Biochemist: A valine on one strand of the target meets both CDR1 and CDR3 of our starting nanobody. The target is a Rickettsia penicillin-binding protein family member, possibly just one domain.

Target: MINWYHQKPKITHPLKNSIYSIKNSDNIILNAIGDNKTNNIFWFVNNELIAVAKPNEAVKWKAKIGEFVIRAINDSGQSDSVKIYIKY

Starting nanobody: QVQLVETGGGLVQAGGSLRLSCAASGRTSSITVMAWFRQAPGTEREFVALIIRYGFANYADSVKGRFVISRDNDKNMAYLQMNSLKSEDTAIYYCGAFEYGSFRQVFPAEEYDYWGQGTQVTVSS

Computed backbone of the complex, before any changes:
Amino acid sequence: MINWYHQKPKITHPLKNSIYSIKNSDNIILNAIGDNKTNNIFWFVNNELIAVAKPNEAVKWKAKIGEFVIRAINDSGQSDSVKIYIKY
Amino acid sequence: QVQLVETGGGLVQAGGSLRLSCAASGRTSSITVMAWFRQAPGTEREFVALIIRYGFANYADSVKGRFVISRDNDKNMAYLQMNSLKSEDTAIYYCGAFEYGSFRQVFPAEEYDYWGQGTQVTVSS
Repeated sequence: MINWYHQKPKITHPLKNSIYSIKNSDNIILNAIGDNKTNNIFWFVNNELIAVAKPNEAVKWKAKIGEFVIRAINDSGQSDSVKIYIKY
Repeated sequence: QVQLVETGGGLVQAGGSLRLSCAASGRTSSITVMAWFRQAPGTEREFVALIIRYGFANYADSVKGRFVISRDNDKNMAYLQMNSLKSEDTAIYYCGAFEYGSFRQVFPAEEYDYWGQGTQVTVSS
């Protein structure tokens, strides 16, 4: 019998290195998969906590022009991150 | 049910320091985020700082580099060390918390389930 380890988060949106136009989007959707039973996802943008959600629960983040690291961290400290670019 | 009690407020000269404490009691194991907000007369309650149970912290731009939030999970305490105080820091400071299981944005005050009674901080020039 294997140990029941919690699945570490995997960001499904946004995709790494995605480029967004501020003219086309007011918000960027954030989503990650993981183990719903015991974990929250703490959502960070450039090391700032912006929201807490369950795995597979979409989060809206208001877009800003620039380069951003989106990070998802679970209650066990496991994480995933992607970098995105937002321009005109 | 969670109860929060703030202590440590008072009168201090500009440039001085204060340390606020927030004691949590009740079902504290459900608390995901503990935060400090403040409210000056005629304004809405504004975000100051937050800390998650694993130690990561965020700060409002207006207090970065001057305030430090910390947490003692064993004692169910959160602390706000306020340094280099300015007259614009004068406000009632509230400890807030919310628990696991719901989507929450962390900056709006309305997202928080539990609040203390507040503690007055007055910074004289």

Structural biologist: That is the target's Val52, numbering sequentially along each chain, without an antibody scheme. Every structure and outcome here is computed, not measured.

Biochemist: The first trial puts glutamate in place of the binder's Asn58 and Arg104, and isoleucine in place of Phe103. On the target, Asn58 touches Glu48 and Leu49, Arg104 hydrogen-bonds to Val52, and Phe103 contacts Ala53, Glu57 and Val59. How does predicted recognition change?

Structural biologist: It worsens, and no reliable pose emerges. Added negative charge may suit this glutamate-bearing surface poorly, but the replacements cannot be separated.

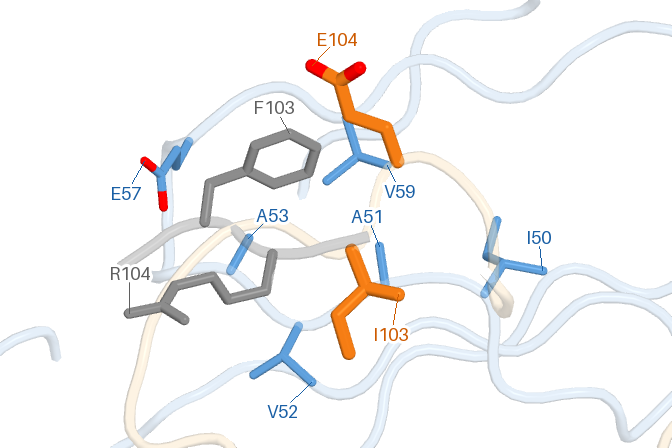
Isoleucine 103 and glutamate 104 overlaid on the earlier pose near Val52, Glu57 and Val59, with old side chains gray, new ones orange and target residues blue. The close-ups each come from a single predicted structure, whose polar contacts are dashed; the text counts only contacts that most of the models share.

Biochemist: Take tyrosine in place of Phe56, which lies against the target's Phe44 and Asn47. Should it bind worse than the starting design?

Structural biologist: No, about the same is predicted, so the start remains the current lead. Tyrosine keeps Phe44 and hydrogen-bonds to the backbone of Asn47 and Leu49, but the binder's Asn58 loses its contacts, perhaps cancelling the gain.

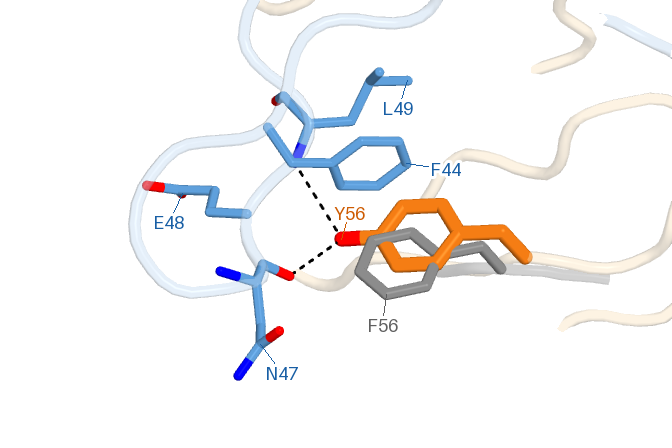
Tyrosine in place of Phe56, beside the target's Phe44, Asn47 and Leu49.

Biochemist: Valine in place of Ser102, which grazes the target's Val52: is my colleague right to expect poorer binding?

Structural biologist: Yes, the prediction is worse, with no dependable pose. So slight a contact explains little; a branched side chain may disturb the CDR3 loop.

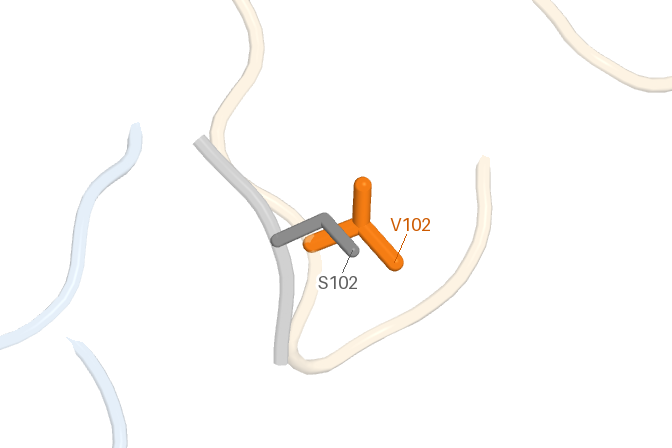
Valine in place of Ser102, with no target residue close enough to draw.

Biochemist: Next come phenylalanine in place of Tyr54, which brushes the target's Asp75, and methionine in place of Phe103, against the target's Ala53, Glu57 and Val59. Do they undermine the current lead?

Structural biologist: No, predicted binding improves greatly, and both are carried forward. Phe54 settles against Asp75, while Met103 keeps the old partners and hydrogen-bonds through its backbone to Glu57. Flexible methionine may fit better, though either replacement could be responsible.

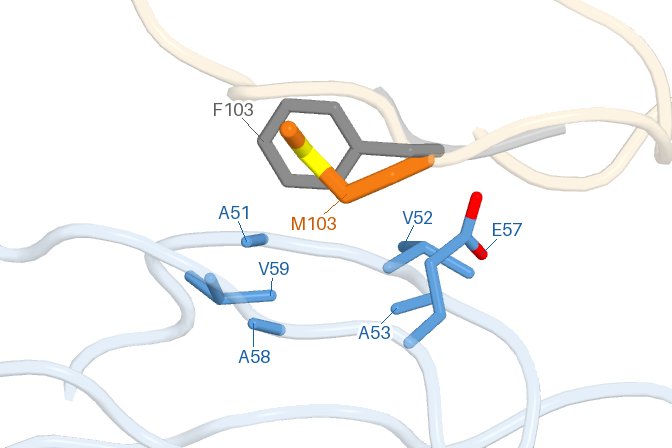
Methionine in place of Phe103, near the target's Ala53, Glu57 and Val59.

Biochemist: What about arginine in place of Phe98 and isoleucine in place of Tyr100? Phe98 rests on the target's Val52; Tyr100 touches its Asn39, Asn40 and Lys54.

Structural biologist: Predicted recognition worsens sharply. Arg98 finds no stable partner, Ile100 only skims Lys54, and the binder's Met103 loses Ala53 and Glu57. Losing both rings probably removes support for CDR3.

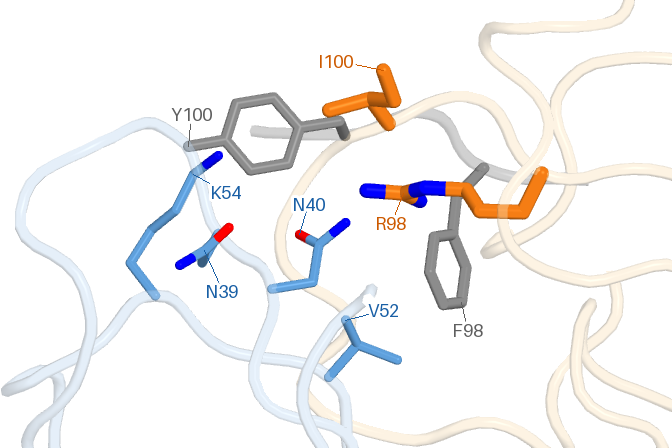
Arginine 98 and isoleucine 100, with the target's Asn39, Asn40, Val52 and Lys54.

Biochemist: With only tyrosine in place of Phe98, the ring on the target's Val52, should binding fall below the current lead's?

Structural biologist: Yes, far below in the prediction. Tyrosine still touches Val52, so the contacts don't explain it. Its hydroxyl may lack room or a polar partner.

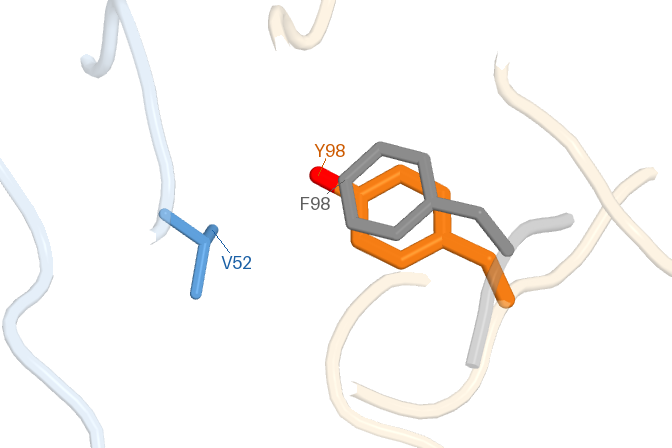
Tyrosine in place of Phe98, beside the target's Val52.

Biochemist: Consider tyrosine in place of Gln105, which hydrogen-bonds to the backbone of the target's Lys60. Is poorer binding expected?

Structural biologist: No, stronger binding is, and this becomes the current lead. Tyrosine keeps that bond and packs against the target's Ala51, Val59 and Lys60. Its ring probably covers nonpolar surface that glutamine leaves open.

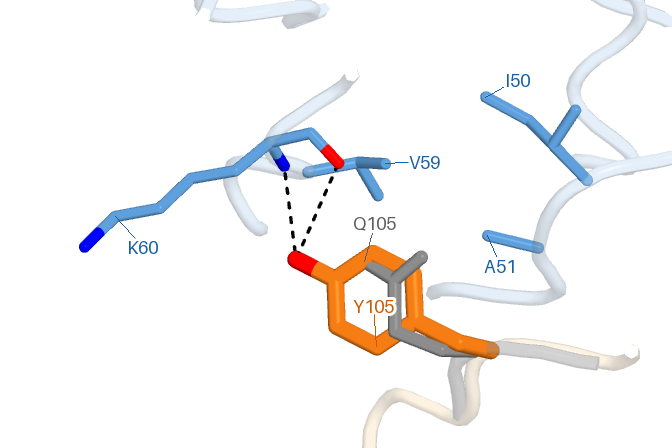
Tyrosine in place of Gln105, near the target's Ala51, Val59 and Lys60.

Biochemist: Do lysine in place of Tyr100, which touches the target's Asn40, and glutamate in place of that new Tyr105 undermine the current lead?

Structural biologist: Yes, severely, by prediction. Lys100 has no lasting contact, and Glu105 gives up the ring's partners, only brushing the target's Ile50. Glutamate probably suits that nonpolar patch badly, and the target's Lys54 may repel lysine.

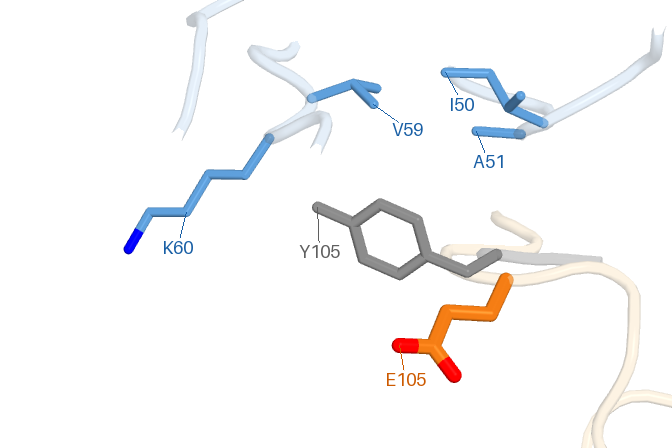
Glutamate in place of Tyr105, with the target's Ile50, Ala51, Val59 and Lys60.

Biochemist: Now valine in place of Leu50, methionine in place of Phe56 and threonine in place of Phe98. On the target, Leu50 grazes Leu49, Phe56 touches Phe44 and Asn47, and Phe98 meets Val52. How does recognition respond?

Structural biologist: It is predicted to worsen. Val50 packs against Leu49 and Met56 against Phe44 and Ile73, but Thr98 holds nothing steadily. I suspect the missing ring at 98, although this trial doesn't isolate it.

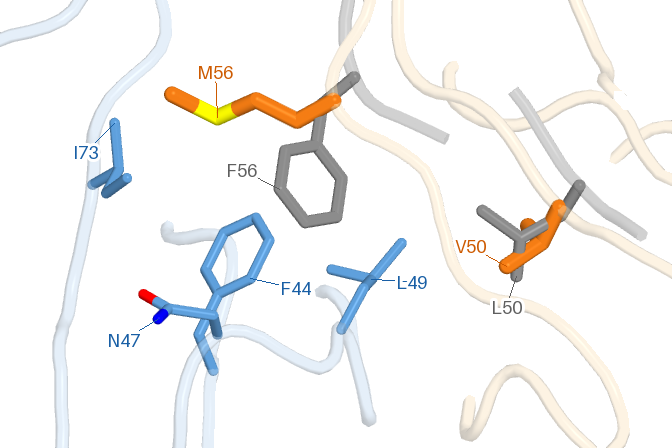
Methionine 56 and valine 50, near the target's Phe44, Leu49 and Ile73.

Biochemist: Tyrosine in place of Phe98, on the target's Val52, comes up again, now alongside Tyr105. Should it bind worse than the current lead?

Structural biologist: Yes, the prediction is worse. The Val52 contact survives, yet losing out in both backgrounds suggests the hydroxyl itself is unwelcome.

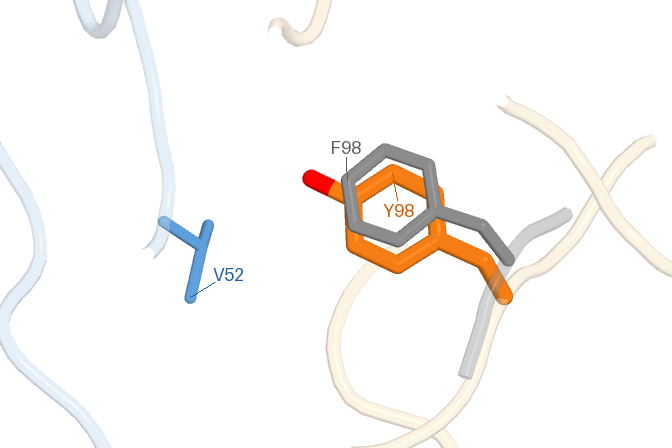
Tyrosine in place of Phe98, next to the target's Val52.

Biochemist: Take valine in place of Phe56, glutamate in place of Gly101 and leucine in place of Val106. On the target, Phe56 touches Phe44 and Asn47, Gly101 grazes Lys54, and Val106 lies along Leu49, Ile50 and Ala51, pairing backbones with Ile50. Is my colleague right to expect poorer binding?

Structural biologist: Yes, much poorer in the prediction, with no trustworthy pose. Losing a ring, a flexible glycine or a strand-favoring valine could each do it.

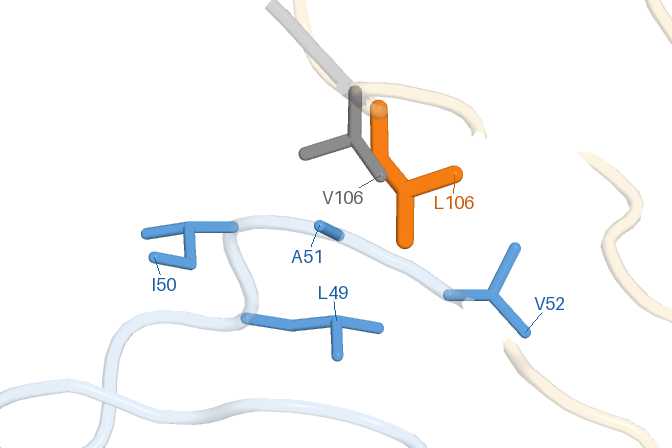
Leucine in place of Val106, with the target's Leu49, Ile50 and Ala51.

Biochemist: Do alanine in place of Phe54, now against the target's Phe42, and isoleucine in place of Met103, against its Ala53, Glu57 and Val59, undermine the current lead?

Structural biologist: No, the variant is predicted to keep pace, so the lead stands. Ala54 loses contact, while Ile103 keeps the packing without the hydrogen bond to Glu57. Neither the ring nor that bond seems essential.

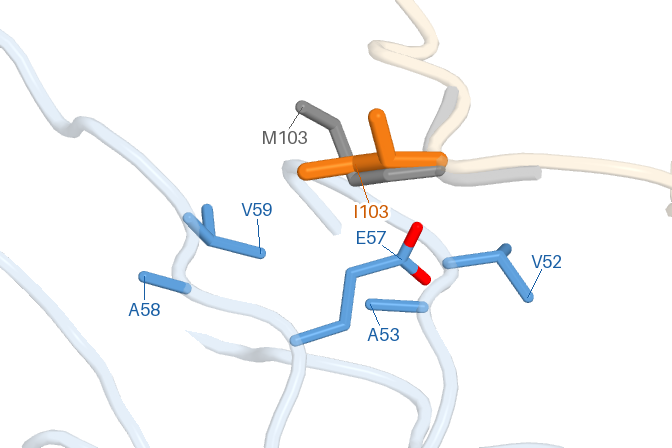
Isoleucine in place of Met103, near the target's Ala53, Glu57 and Val59.

Biochemist: How is recognition altered by glutamine in place of Asn58, which touches the target's Glu48 and Leu49, and aspartate in place of Tyr100, which touches its Asn40?

Structural biologist: It improves in the prediction, and both are carried forward. Gln58 preserves the old contacts, including a hydrogen bond to Leu49's backbone. Asp100 forms a salt bridge with the target's Lys54, a plausible but unisolated source of the gain.

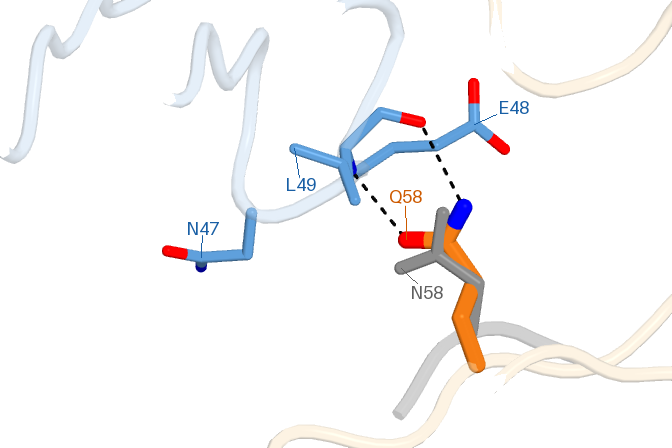
Glutamine in place of Asn58, beside the target's Glu48 and Leu49.

Biochemist: Arg104 pairs its backbone with that of the target's Val52. With tyrosine in place of Arg104, should binding be worse?

Structural biologist: Yes, far worse is predicted, and the pose becomes uncertain. Tyrosine has the same backbone groups, so the side chain evidently matters too.

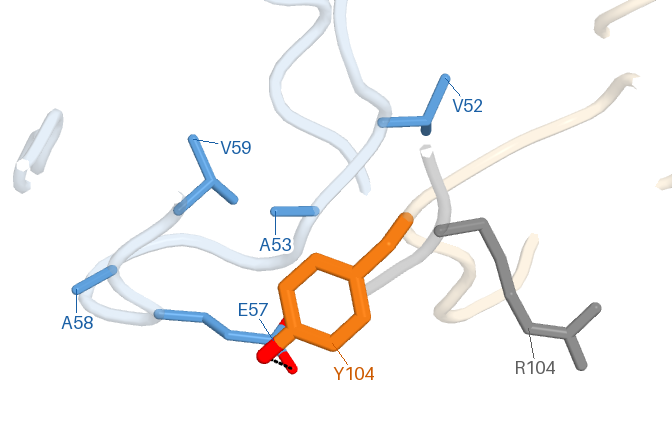
Tyrosine in place of Arg104, with the target's Val52, Ala53 and Glu57.

Biochemist: And isoleucine in place of Arg104, at that same backbone pairing: is poorer binding expected?

Structural biologist: Yes, much poorer. The pairing survives, though the binder's Thr32 loses Val52 and its Met103 loses the hydrogen bond to Glu57. Arginine may shape the loop or supply useful charge; the contacts don't settle it.

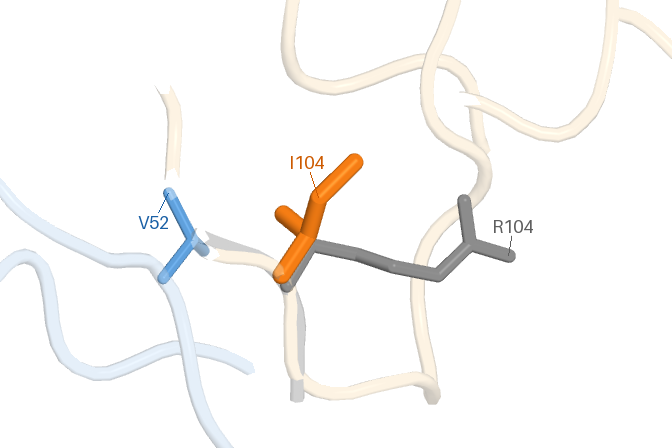
Isoleucine in place of Arg104, beside the target's Val52.

Biochemist: Next are valine in place of Thr32, tryptophan in place of Tyr105 and glutamate in place of Phe107. On the target, Thr32 touches Phe42 and Val52, Tyr105 meets Ala51, Val59 and Lys60, and Phe107 touches Glu48. Do they undermine the current lead?

Structural biologist: No, they are predicted to build on it, and all are kept. Val32 offers the same partners a wholly nonpolar side chain, and Trp105 extends to Ile50. Glu107 sits near the like-charged Glu48, so it may be a cost that the others outweigh.

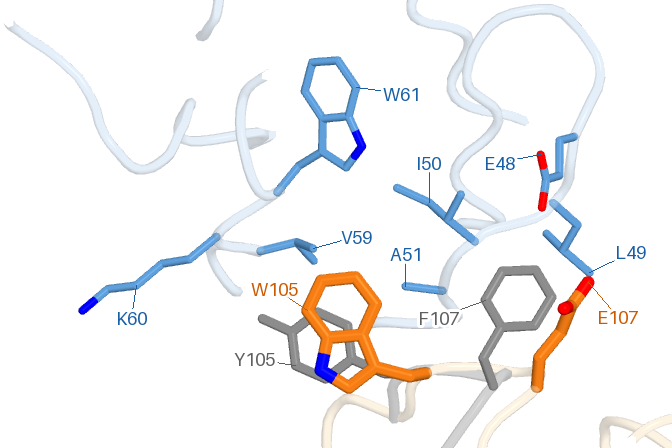
Tryptophan 105 and glutamate 107, with the target's Glu48, Ile50, Ala51, Val59 and Lys60.

Biochemist: What happens with aspartate in place of Phe54, proline in place of Phe98 and valine in place of Ser102? On the target, Phe54 grazes Asp75, Phe98 rests on Val52, and Ser102 brushes Val52 and Glu57.

Structural biologist: Predicted recognition worsens greatly. Asp54 and Pro98 have no stable partners. Val102 packs against the target's Lys54, whose salt bridge with Asp100 disappears. Disturbance of CDR3 seems likely, though no single replacement can be blamed.

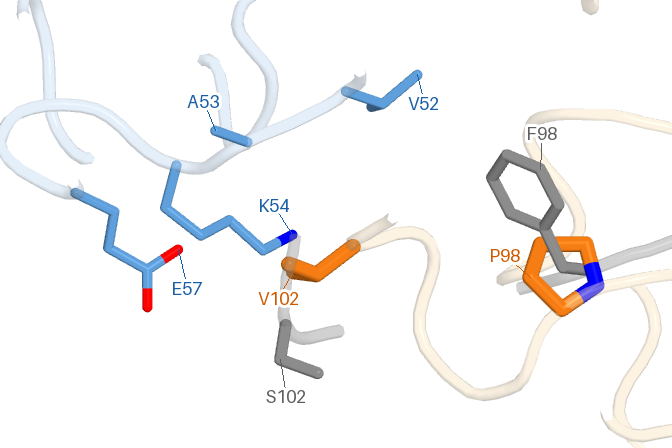
Valine 102 and proline 98, near the target's Val52, Lys54 and Glu57.

Biochemist: Which design is best overall?

Structural biologist: The one with Val32, Phe54, Gln58, Asp100, Met103, Trp105 and Glu107. It is predicted to bind far better than the start, with a confidently modelled interface.

Final nanobody: QVQLVETGGGLVQAGGSLRLSCAASGRTSSIVVMAWFRQAPGTEREFVALIIRFGFAQYADSVKGRFVISRDNDKNMAYLQMNSLKSEDTAIYYCGAFEDGSMRWVEPAEEYDYWGQGTQVTVSS

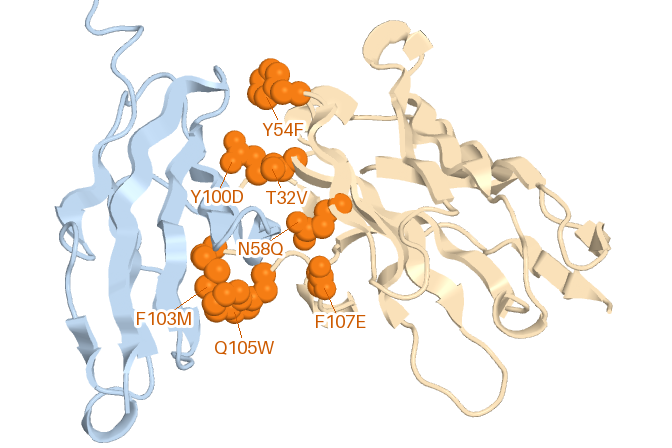
The final complex, with the target pale blue, the binder pale orange and side chains that differ from the start as orange spheres.

Biochemist: So what does this target want from a binder?

Structural biologist: The predictions favor a CDR3 lying along the target's strand, with Arg104 and Val106 pairing backbones with its Val52 and Ile50. Around that, they favor nonpolar cover: Phe98 on the target's Val52, methionine or perhaps isoleucine at 103 against its Ala53 and Val59, and a large aromatic at 105 over its Ala51 and Val59. The binder's Val32 and Ile52 meet the target's Phe42, and an aromatic at 56 meets its Phe44.

At the polar edges, the best design uses an amide at 58 to reach the target's Leu49 backbone, and salt bridges from its own Asp100 and Arg53 to the target's Lys54 and Asp75. The predictions argue against replacing Phe98, even with tyrosine, replacing Arg104, or putting valine at 102. Less certainly, since they appear only in combinations, glutamate at 105 and lysine at 100 are also best avoided.